The target is a phosphotyrosine protein phosphatase I domain-containing protein from Candidatus Saccharibacteria.

Target sequence: MRILFVCEGNMMRSQMAEVFYNSLTNSSAATSAGATAETKDHISPRAIEVLDEVGIDGRNLRPKQATPAMVEQADRVVYFPSDFMPDYVKDSPKAELWDVVDPHYHREQGMDLVRTVRDDIRHKVAVLVSKT

Starting nanobody, numbered sequentially along the chain: AVQLQASGGGFVQPGGSLRLSCAASGFTADIIIMGWFRQAPGKEREFVSSIIWEDGEINYADSVKGRFTISRDNSKNTVYLQMNSLRAEDTATYYCAKYDVDPTFIIKRYWGQGTQVTVSS

The predicted pose of the binder on its target:
């Protein structure tokens, strides 16, 4: 089963979901993308830090722009809240919303929020994997 | 070693009910999910229902919502599947499954012996 995770920038939430899914399934069946992907050659340093804490190296992960073709090629799509989420993601019959906050907009809550988001996504991915 | 013992299958007429049970061992993982899959002849195995042991979150396949109820007894390390309003298309071998996820993201997936459910007039 191929799955696409989409968040706003592809810097944190969808990247963590991708690596958790692929780690838990020992596969490359998940990929991720951003509604308005960042142009940087790395993901969020805060995401790299919290992934290091659970034994995953995120330094080679890169933001990728979401496209309609990615949604078409996927068997399932999961997206995170964003004001910029395209209709081809939101309106897809394959799509499911995971209501997980974007830490980018809550920087005052520090790394504790980033760890909470990581653990919430880890839990949701484990449930998703358990259904297959 | 994790062991799963499933029981409760049988023959039933359409509209009837059955209750499956699955007793398990090995409840030491960080995340534990127990549930049921089924496989009809010539079809792929499909998800039926699951429960997350720690918080009791329940999931159902759309095809069984409103007819099947999953529950657990923590004192007996047992999950149950109450199957009501059974239909011919529910005929399958039902498998109990346990998923153990540790803090380092290693998953261990365990399967019970199947139990046959046959719905026929």
């Amino acid at each position: 089963m191929r799955i696409l995770f989409v968040c706003e920038g592809n810097m944190m939430r969808s990247q963590m979901a991708e690596v958790f899914y692929n780690s838990l399934t020992n596969s490359s069946a998940a990929t991720s993308a951003g509604a308005t992907a960042e142009t940087k050659d790395h993901i969020s340093p805060r995401a790299i830090e919290v992934l290091d804490e659970v034994g995953i190296d995120g330094r080679n992960l890169r933001p990728k722009q979401a496209t309609p073709a990615m949604v078409e090629q996927a068997d399932r799509v999961v997206y995170f809240p964003s004001d910029f989420m395209p209709d081809y993601v939101k309106d897809s019959p394959k799509a499911e919303l995971w209501d997980v906050v974007d830490p980018h907009y809550h920087r005052e809550q520090g790394m504790d929020l980033v760890r909470t988001v990581r653990d919430d996504i880890r839990h949701k991915v484990a449930v998703l994997v358990s259904k297959t | 070693a994790v062991q799963l013992q499933a029981s409760g299958g049988g023959f039933v007429q359409p509209g009837g009910s059955l209750r499956l049970s699955c007793a398990a061992s090995g409840f030491t993982a960080d995340i534990i999910i127990m549930g049921w899959f089924r496989q009809a002849p010539g079809k792929e195995r499909e998800f039926v229902s699951s429960i997350i042991w720690e918080d009791g979150e329940i999931n159902y396949a759309d095809s069984v919502k409103g007819r099947f109820t999953i529950s657990r007894d923590n004192s007996k390390n047992t999950v149950y599947l109450q199957m009501n309003s059974l239909r011919a298309e529910d005929t399958a071998t039902y498998y109990c499954a346990k998923y153990d996820v540790d803090p380092t993201f290693i998953i261990k997936r365990y399967w019970g012996q199947g139990t046959q459910v046959t719905v026929s007039s």

All structures and binding changes described here are computed predictions, not laboratory measurements.

## Round 1: Ile107→Leu

Ile107→Leu, in the binder's CDR3 loop, gives a predicted gain, and the variant becomes the current lead. Both side chains rest against target Leu24. Leucine branches farther from the backbone than isoleucine and may fit this hydrophobic neighbour more comfortably, although the contacts do not distinguish them.

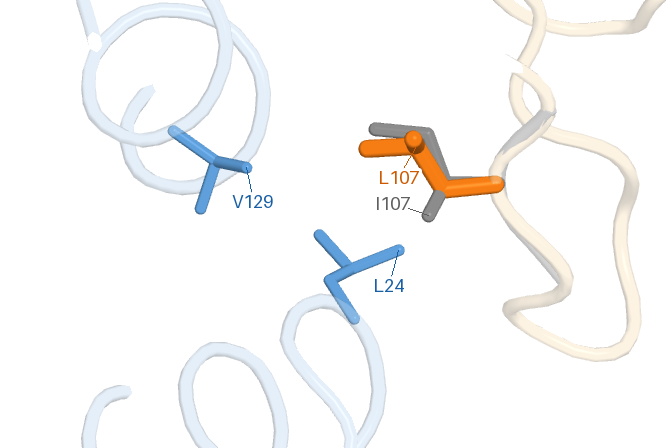
Ile107→Leu, with the old side chain in gray, the new one in orange, and target Leu24 and Val129 in blue. In every panel, a dashed line is a polar contact in that particular model; the text counts only contacts that most of the models share.

## Round 2: Ile52→Tyr

With Ile52→Tyr in CDR2, computed binding is essentially unchanged, so isoleucine stays. Either residue lies against His123 and Val127 on a target helix. The larger aromatic ring finds no additional partner.

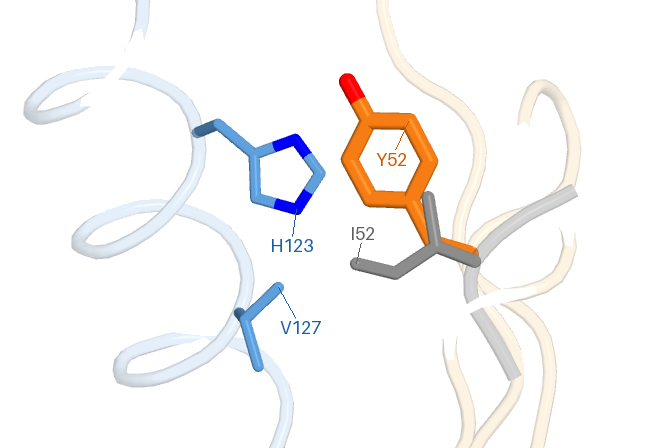
Ile52→Tyr beside target His123 and Val127.

## Round 3: Phe105→Leu

Phe105→Leu in CDR3 leaves predicted binding about level and is not adopted. Phenylalanine occupies a largely hydrophobic patch formed by target Phe20, Leu24, Val54, Ile56 and Arg122. Leucine reaches all but Val54, suggesting that the patch does not require an aromatic ring.

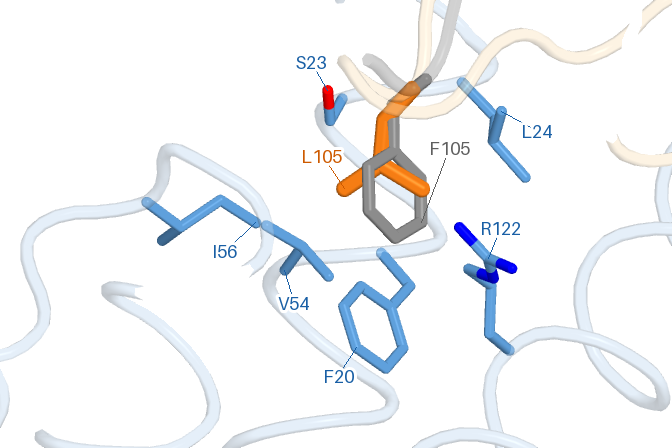
Phe105→Leu among target Phe20, Leu24, Val54, Ile56 and Arg122.

## Round 4: Ser50→Gly + Tyr99→Ala

Ser50→Gly + Tyr99→Ala, in CDR2 and CDR3 respectively, makes little difference to computed binding, and the current lead stands. Glycine gives up serine's glancing contact with target Ser130. Alanine only grazes that residue, whereas tyrosine lies against it and hydrogen-bonds to its backbone.

Elsewhere, binder Ile31 leaves target Ala126, and binder Asn59 loses its hydrogen bond to target Lys131. New contacts may compensate: binder Leu107 meets target Val129, and binder Arg109 hydrogen-bonds to the backbone of Val129 and Ser130.

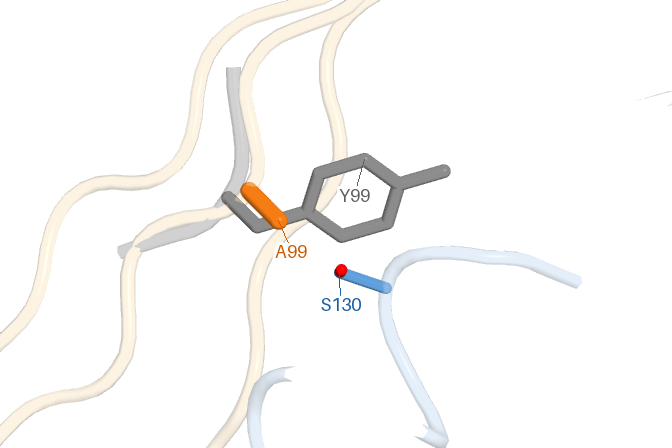
Tyr99→Ala next to target Ser130.

## Round 5: Ile52→Val + Pro103→Arg

Predicted binding is stronger with Ile52→Val + Pro103→Arg, and both substitutions are carried forward. The shorter valine keeps contact with target His123 but no longer reaches Val127. In CDR3, arginine only brushes target Val54 and Arg122, as proline does. These contacts do not explain the gain, and neither substitution can be credited alone.

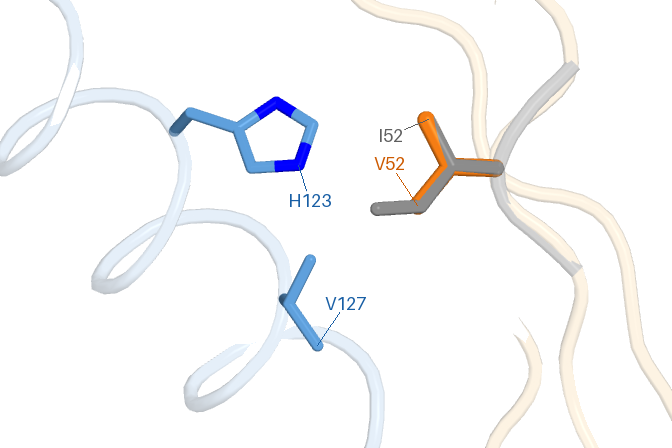
Ile52→Val with target His123 and Val127.

## Round 6: Ile33→Thr

Ile33→Thr in CDR1 causes a large predicted loss and is set aside. Isoleucine sits against target Ala126, Val127 and Ser130, along one face of a helix. The smaller, more polar threonine retains Val127 and Ser130, even hydrogen-bonding to the latter, but loses Ala126.

The binder also shifts. Its Ile32, Val52 and Tyr99 pick up target Ala126, Val127 and Leu24 respectively, while its Asp30 loses a salt bridge to target Arg122 and its Ile31 leaves Arg122 and Ala126. Isoleucine's nonpolar bulk probably helps hold CDR1 in place.

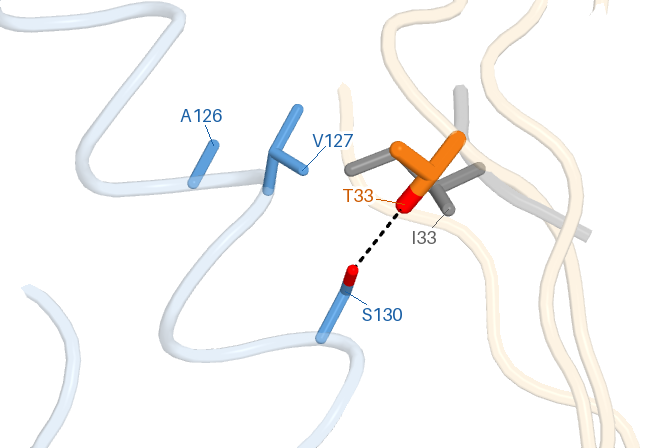
Ile33→Thr against target Ala126, Val127 and Ser130.

## Round 7: Ile33→Leu

Computed binding goes down sharply with Ile33→Leu, so the current lead keeps isoleucine. The variant cannot be placed reliably on the target, leaving its contacts unknown. Since leucine matches isoleucine in size and is similarly hydrophobic, the fit against target Ala126, Val127 and Ser130 appears to depend on shape as well.

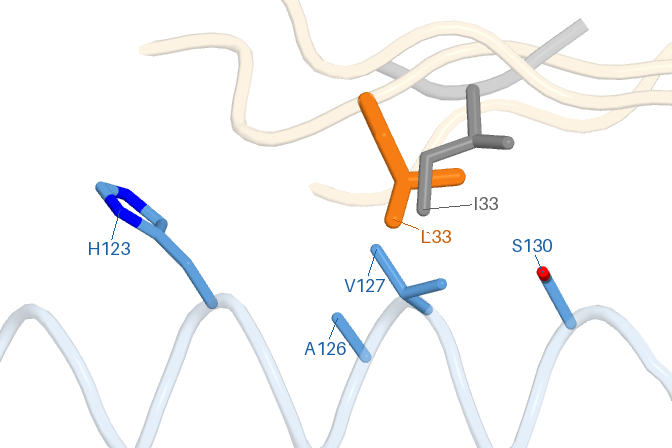
Ile33→Leu near target His123, Ala126, Val127 and Ser130.

## Round 8: Ile33→Arg + Leu107→Val

With Ile33→Arg + Leu107→Val, predicted binding is far weaker, and neither substitution is kept. Again, no dependable binding arrangement emerges. In the current lead, Leu107 only skims target Leu24 and Val129, while Ile33 is seated on the helix. A long, charged arginine in that seat is the likelier cause, although the pair does not isolate it.

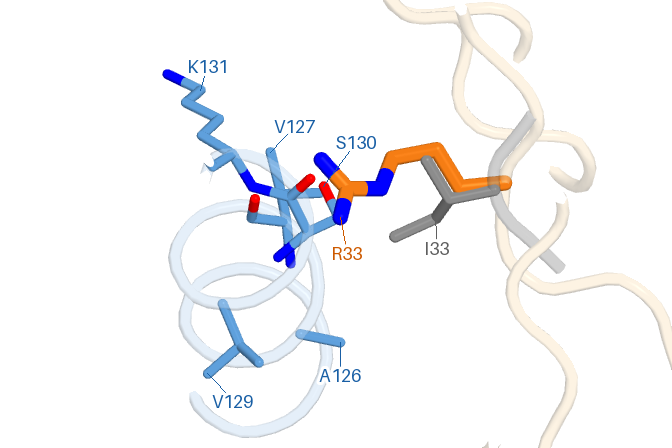
Ile33→Arg, with the variant laid onto the current lead's pose, beside target Ala126, Val127, Val129, Ser130 and Lys131.

## Round 9: Asp30→Glu

Asp30→Glu in CDR1 holds computed binding roughly steady, and aspartate remains. Both acids form a salt bridge with target Arg122, which seems to tolerate either length. Binder Leu107 also settles against target Leu24, without evident benefit.

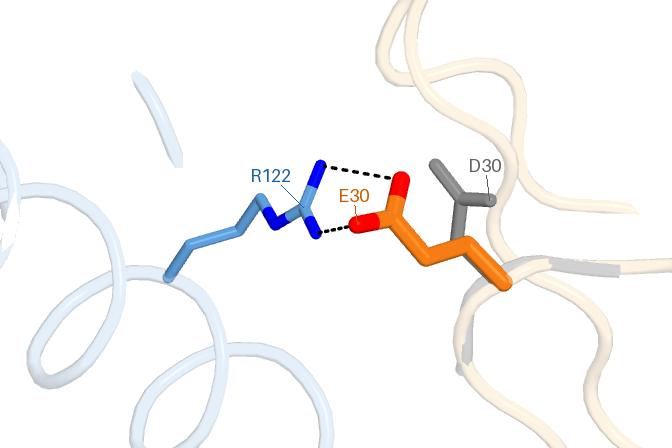
Asp30→Glu with target Arg122.

## Round 10: Phe105→Leu

Phe105→Leu, now made alongside Val52 and Arg103, brings a predicted gain and joins the current lead. This time leucine covers the same target patch as phenylalanine, Val54 included. Binder Leu107 gains contact with target Leu24, while binder Tyr99 loses its hydrogen bond to the backbone of target Ser130. The contrast with round 3 suggests that the surrounding sequence affects how leucine sits.

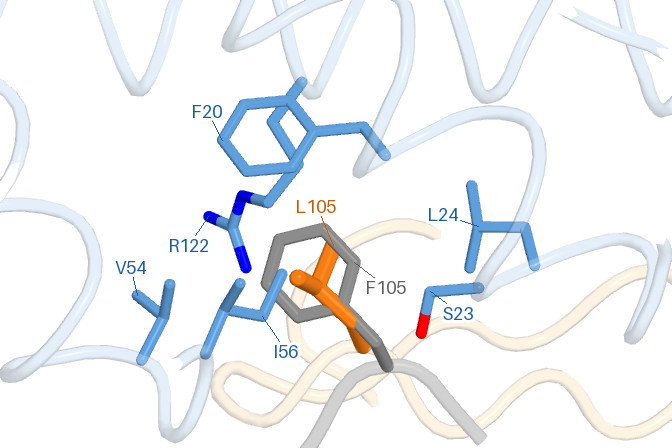
Phe105→Leu amid target Phe20, Ser23, Leu24, Val54, Ile56 and Arg122.

## Round 11: Val101→Leu

Val101→Leu in CDR3 weakens predicted binding and is dropped. Both residues touch target Leu24. Binder Tyr99 regains its hydrogen bond, but binder Ile31 separates from target Arg122 and Ala126, and binder Leu107 from Leu24. The extra bulk may nudge other interface residues out of position.

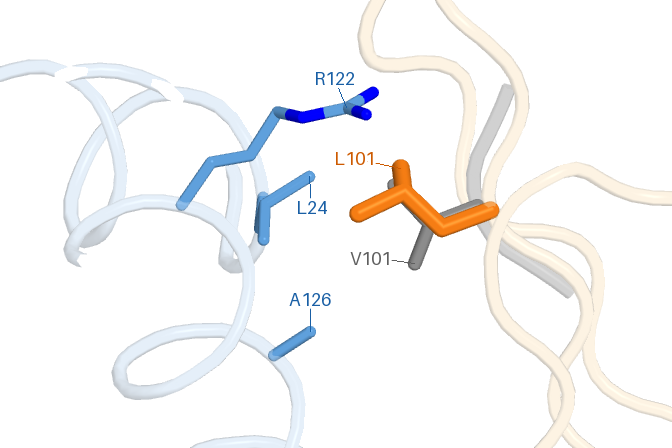
Val101→Leu near target Leu24, Arg122 and Ala126.

## Round 12: Ile32→Asp

A predicted loss follows Ile32→Asp in CDR1, so isoleucine is retained. Neither residue makes sustained contact with the target. However, the adjacent Ile31 loses target Arg122, even as binder Tyr99 recovers its hydrogen bond to the backbone of target Ser130. The effect is probably indirect, with the new charge unsettling the loop.

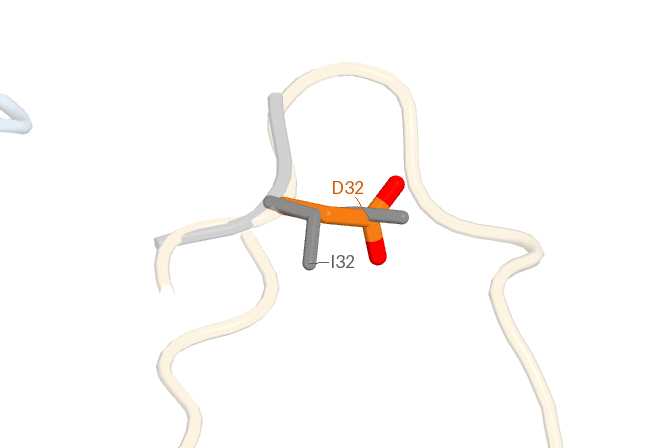
Ile32→Asp, with no target residue close enough to be drawn.

## Round 13: Tyr99→His

Computed binding goes up with Tyr99→His, which enters the current lead. Both rings lean on target Ser130. The smaller histidine may be easier to accommodate beside this polar residue, but the contacts reveal no clear cause.

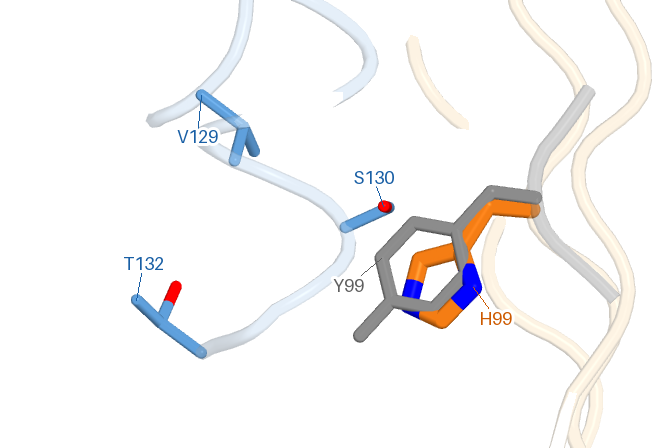
Tyr99→His beside target Val129, Ser130 and Thr132.

## Round 14: Val101→Leu

Repeated with His99 present, Val101→Leu again gives a predicted loss, and valine stays. Leucine keeps target Leu24 and adds Arg122, while binder Leu107 reaches target Val129. However, binder Ile31 loses target Ala126, and binder Leu105 loses Leu24. In both backgrounds, a larger residue here seems to disturb packing elsewhere.

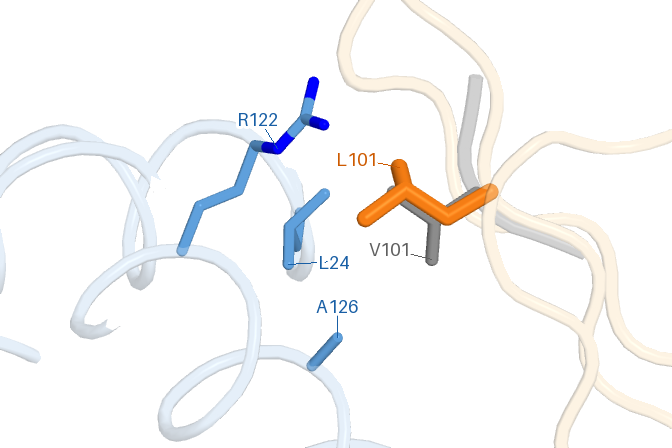
Val101→Leu with target Leu24, Arg122 and Ala126.

## Round 15: Leu105→Tyr

Predicted binding is weaker with Leu105→Tyr, and the current lead is unchanged. Tyrosine preserves leucine's backbone hydrogen bond to target Ser23 and its contacts with Phe20, Val54 and Arg122, but loses Leu24 and Ile56. Because phenylalanine reaches both in earlier designs, tyrosine's polar hydroxyl may be what suits this patch poorly.

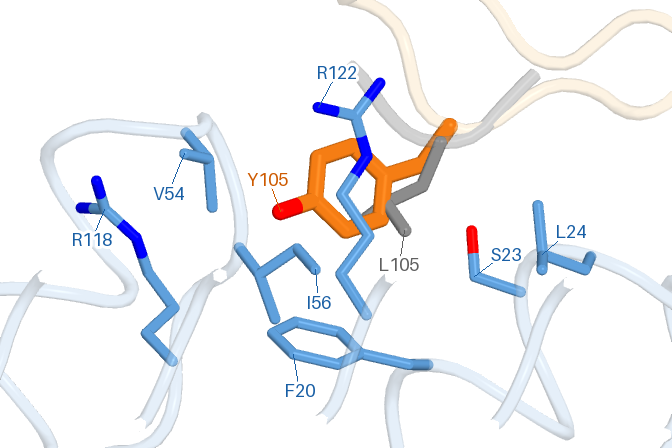
Leu105→Tyr among target Phe20, Ser23, Leu24, Val54, Ile56 and Arg122.

## The resulting design

The best design of the series carries Ile52→Val + Tyr99→His + Pro103→Arg + Phe105→Leu + Ile107→Leu. Its predicted binding is far stronger than the starting nanobody's, and its interface is modelled with confidence.

Final sequence: AVQLQASGGGFVQPGGSLRLSCAASGFTADIIIMGWFRQAPGKEREFVSSIVWEDGEINYADSVKGRFTISRDNSKNTVYLQMNSLRAEDTATYYCAKHDVDRTLILKRYWGQGTQVTVSS

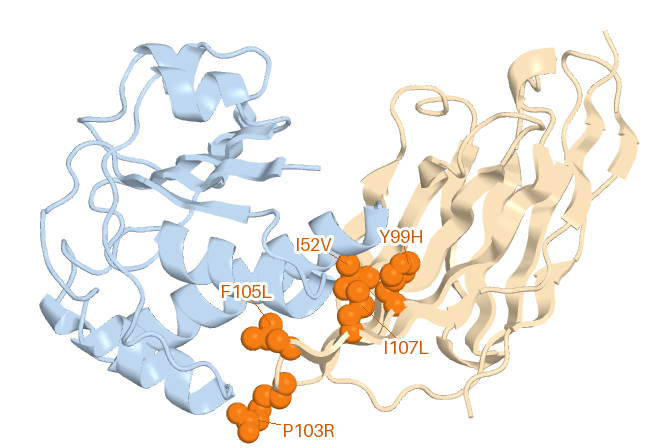
The whole final complex, with the target in pale blue, the binder in pale orange and side chains that differ from the start as orange spheres.

## What the target wants from a binder

The predictions favor closely fitting aliphatic side chains in two areas. Binder Ile33 lies on the target helix at Ala126, Val127 and Ser130, and every variant replacing it shows a large predicted loss. Binder Leu105 covers the target patch around Phe20, Leu24, Val54 and Ile56, supported at Leu24 by a compact Val101 and by Leu107.

Around these areas, the favored binder has an acid at position 30 for target Arg122, hydrophobic residues at 31 and 32, and histidine at 99 against target Ser130. Binder Val52 and Arg103 are favored as a pair. Other modelled contacts are untested by substitution: framework Phe37 and Phe47 lie against target Lys131, while binder Glu57 and Asn59 hydrogen-bond to target His123 and Lys131 respectively.

The predictions argue against altering the shape or polarity of binder position 33, placing aspartate at 32, enlarging 101 to leucine or putting tyrosine at 105. Added bulk at 52 offers no computed advantage.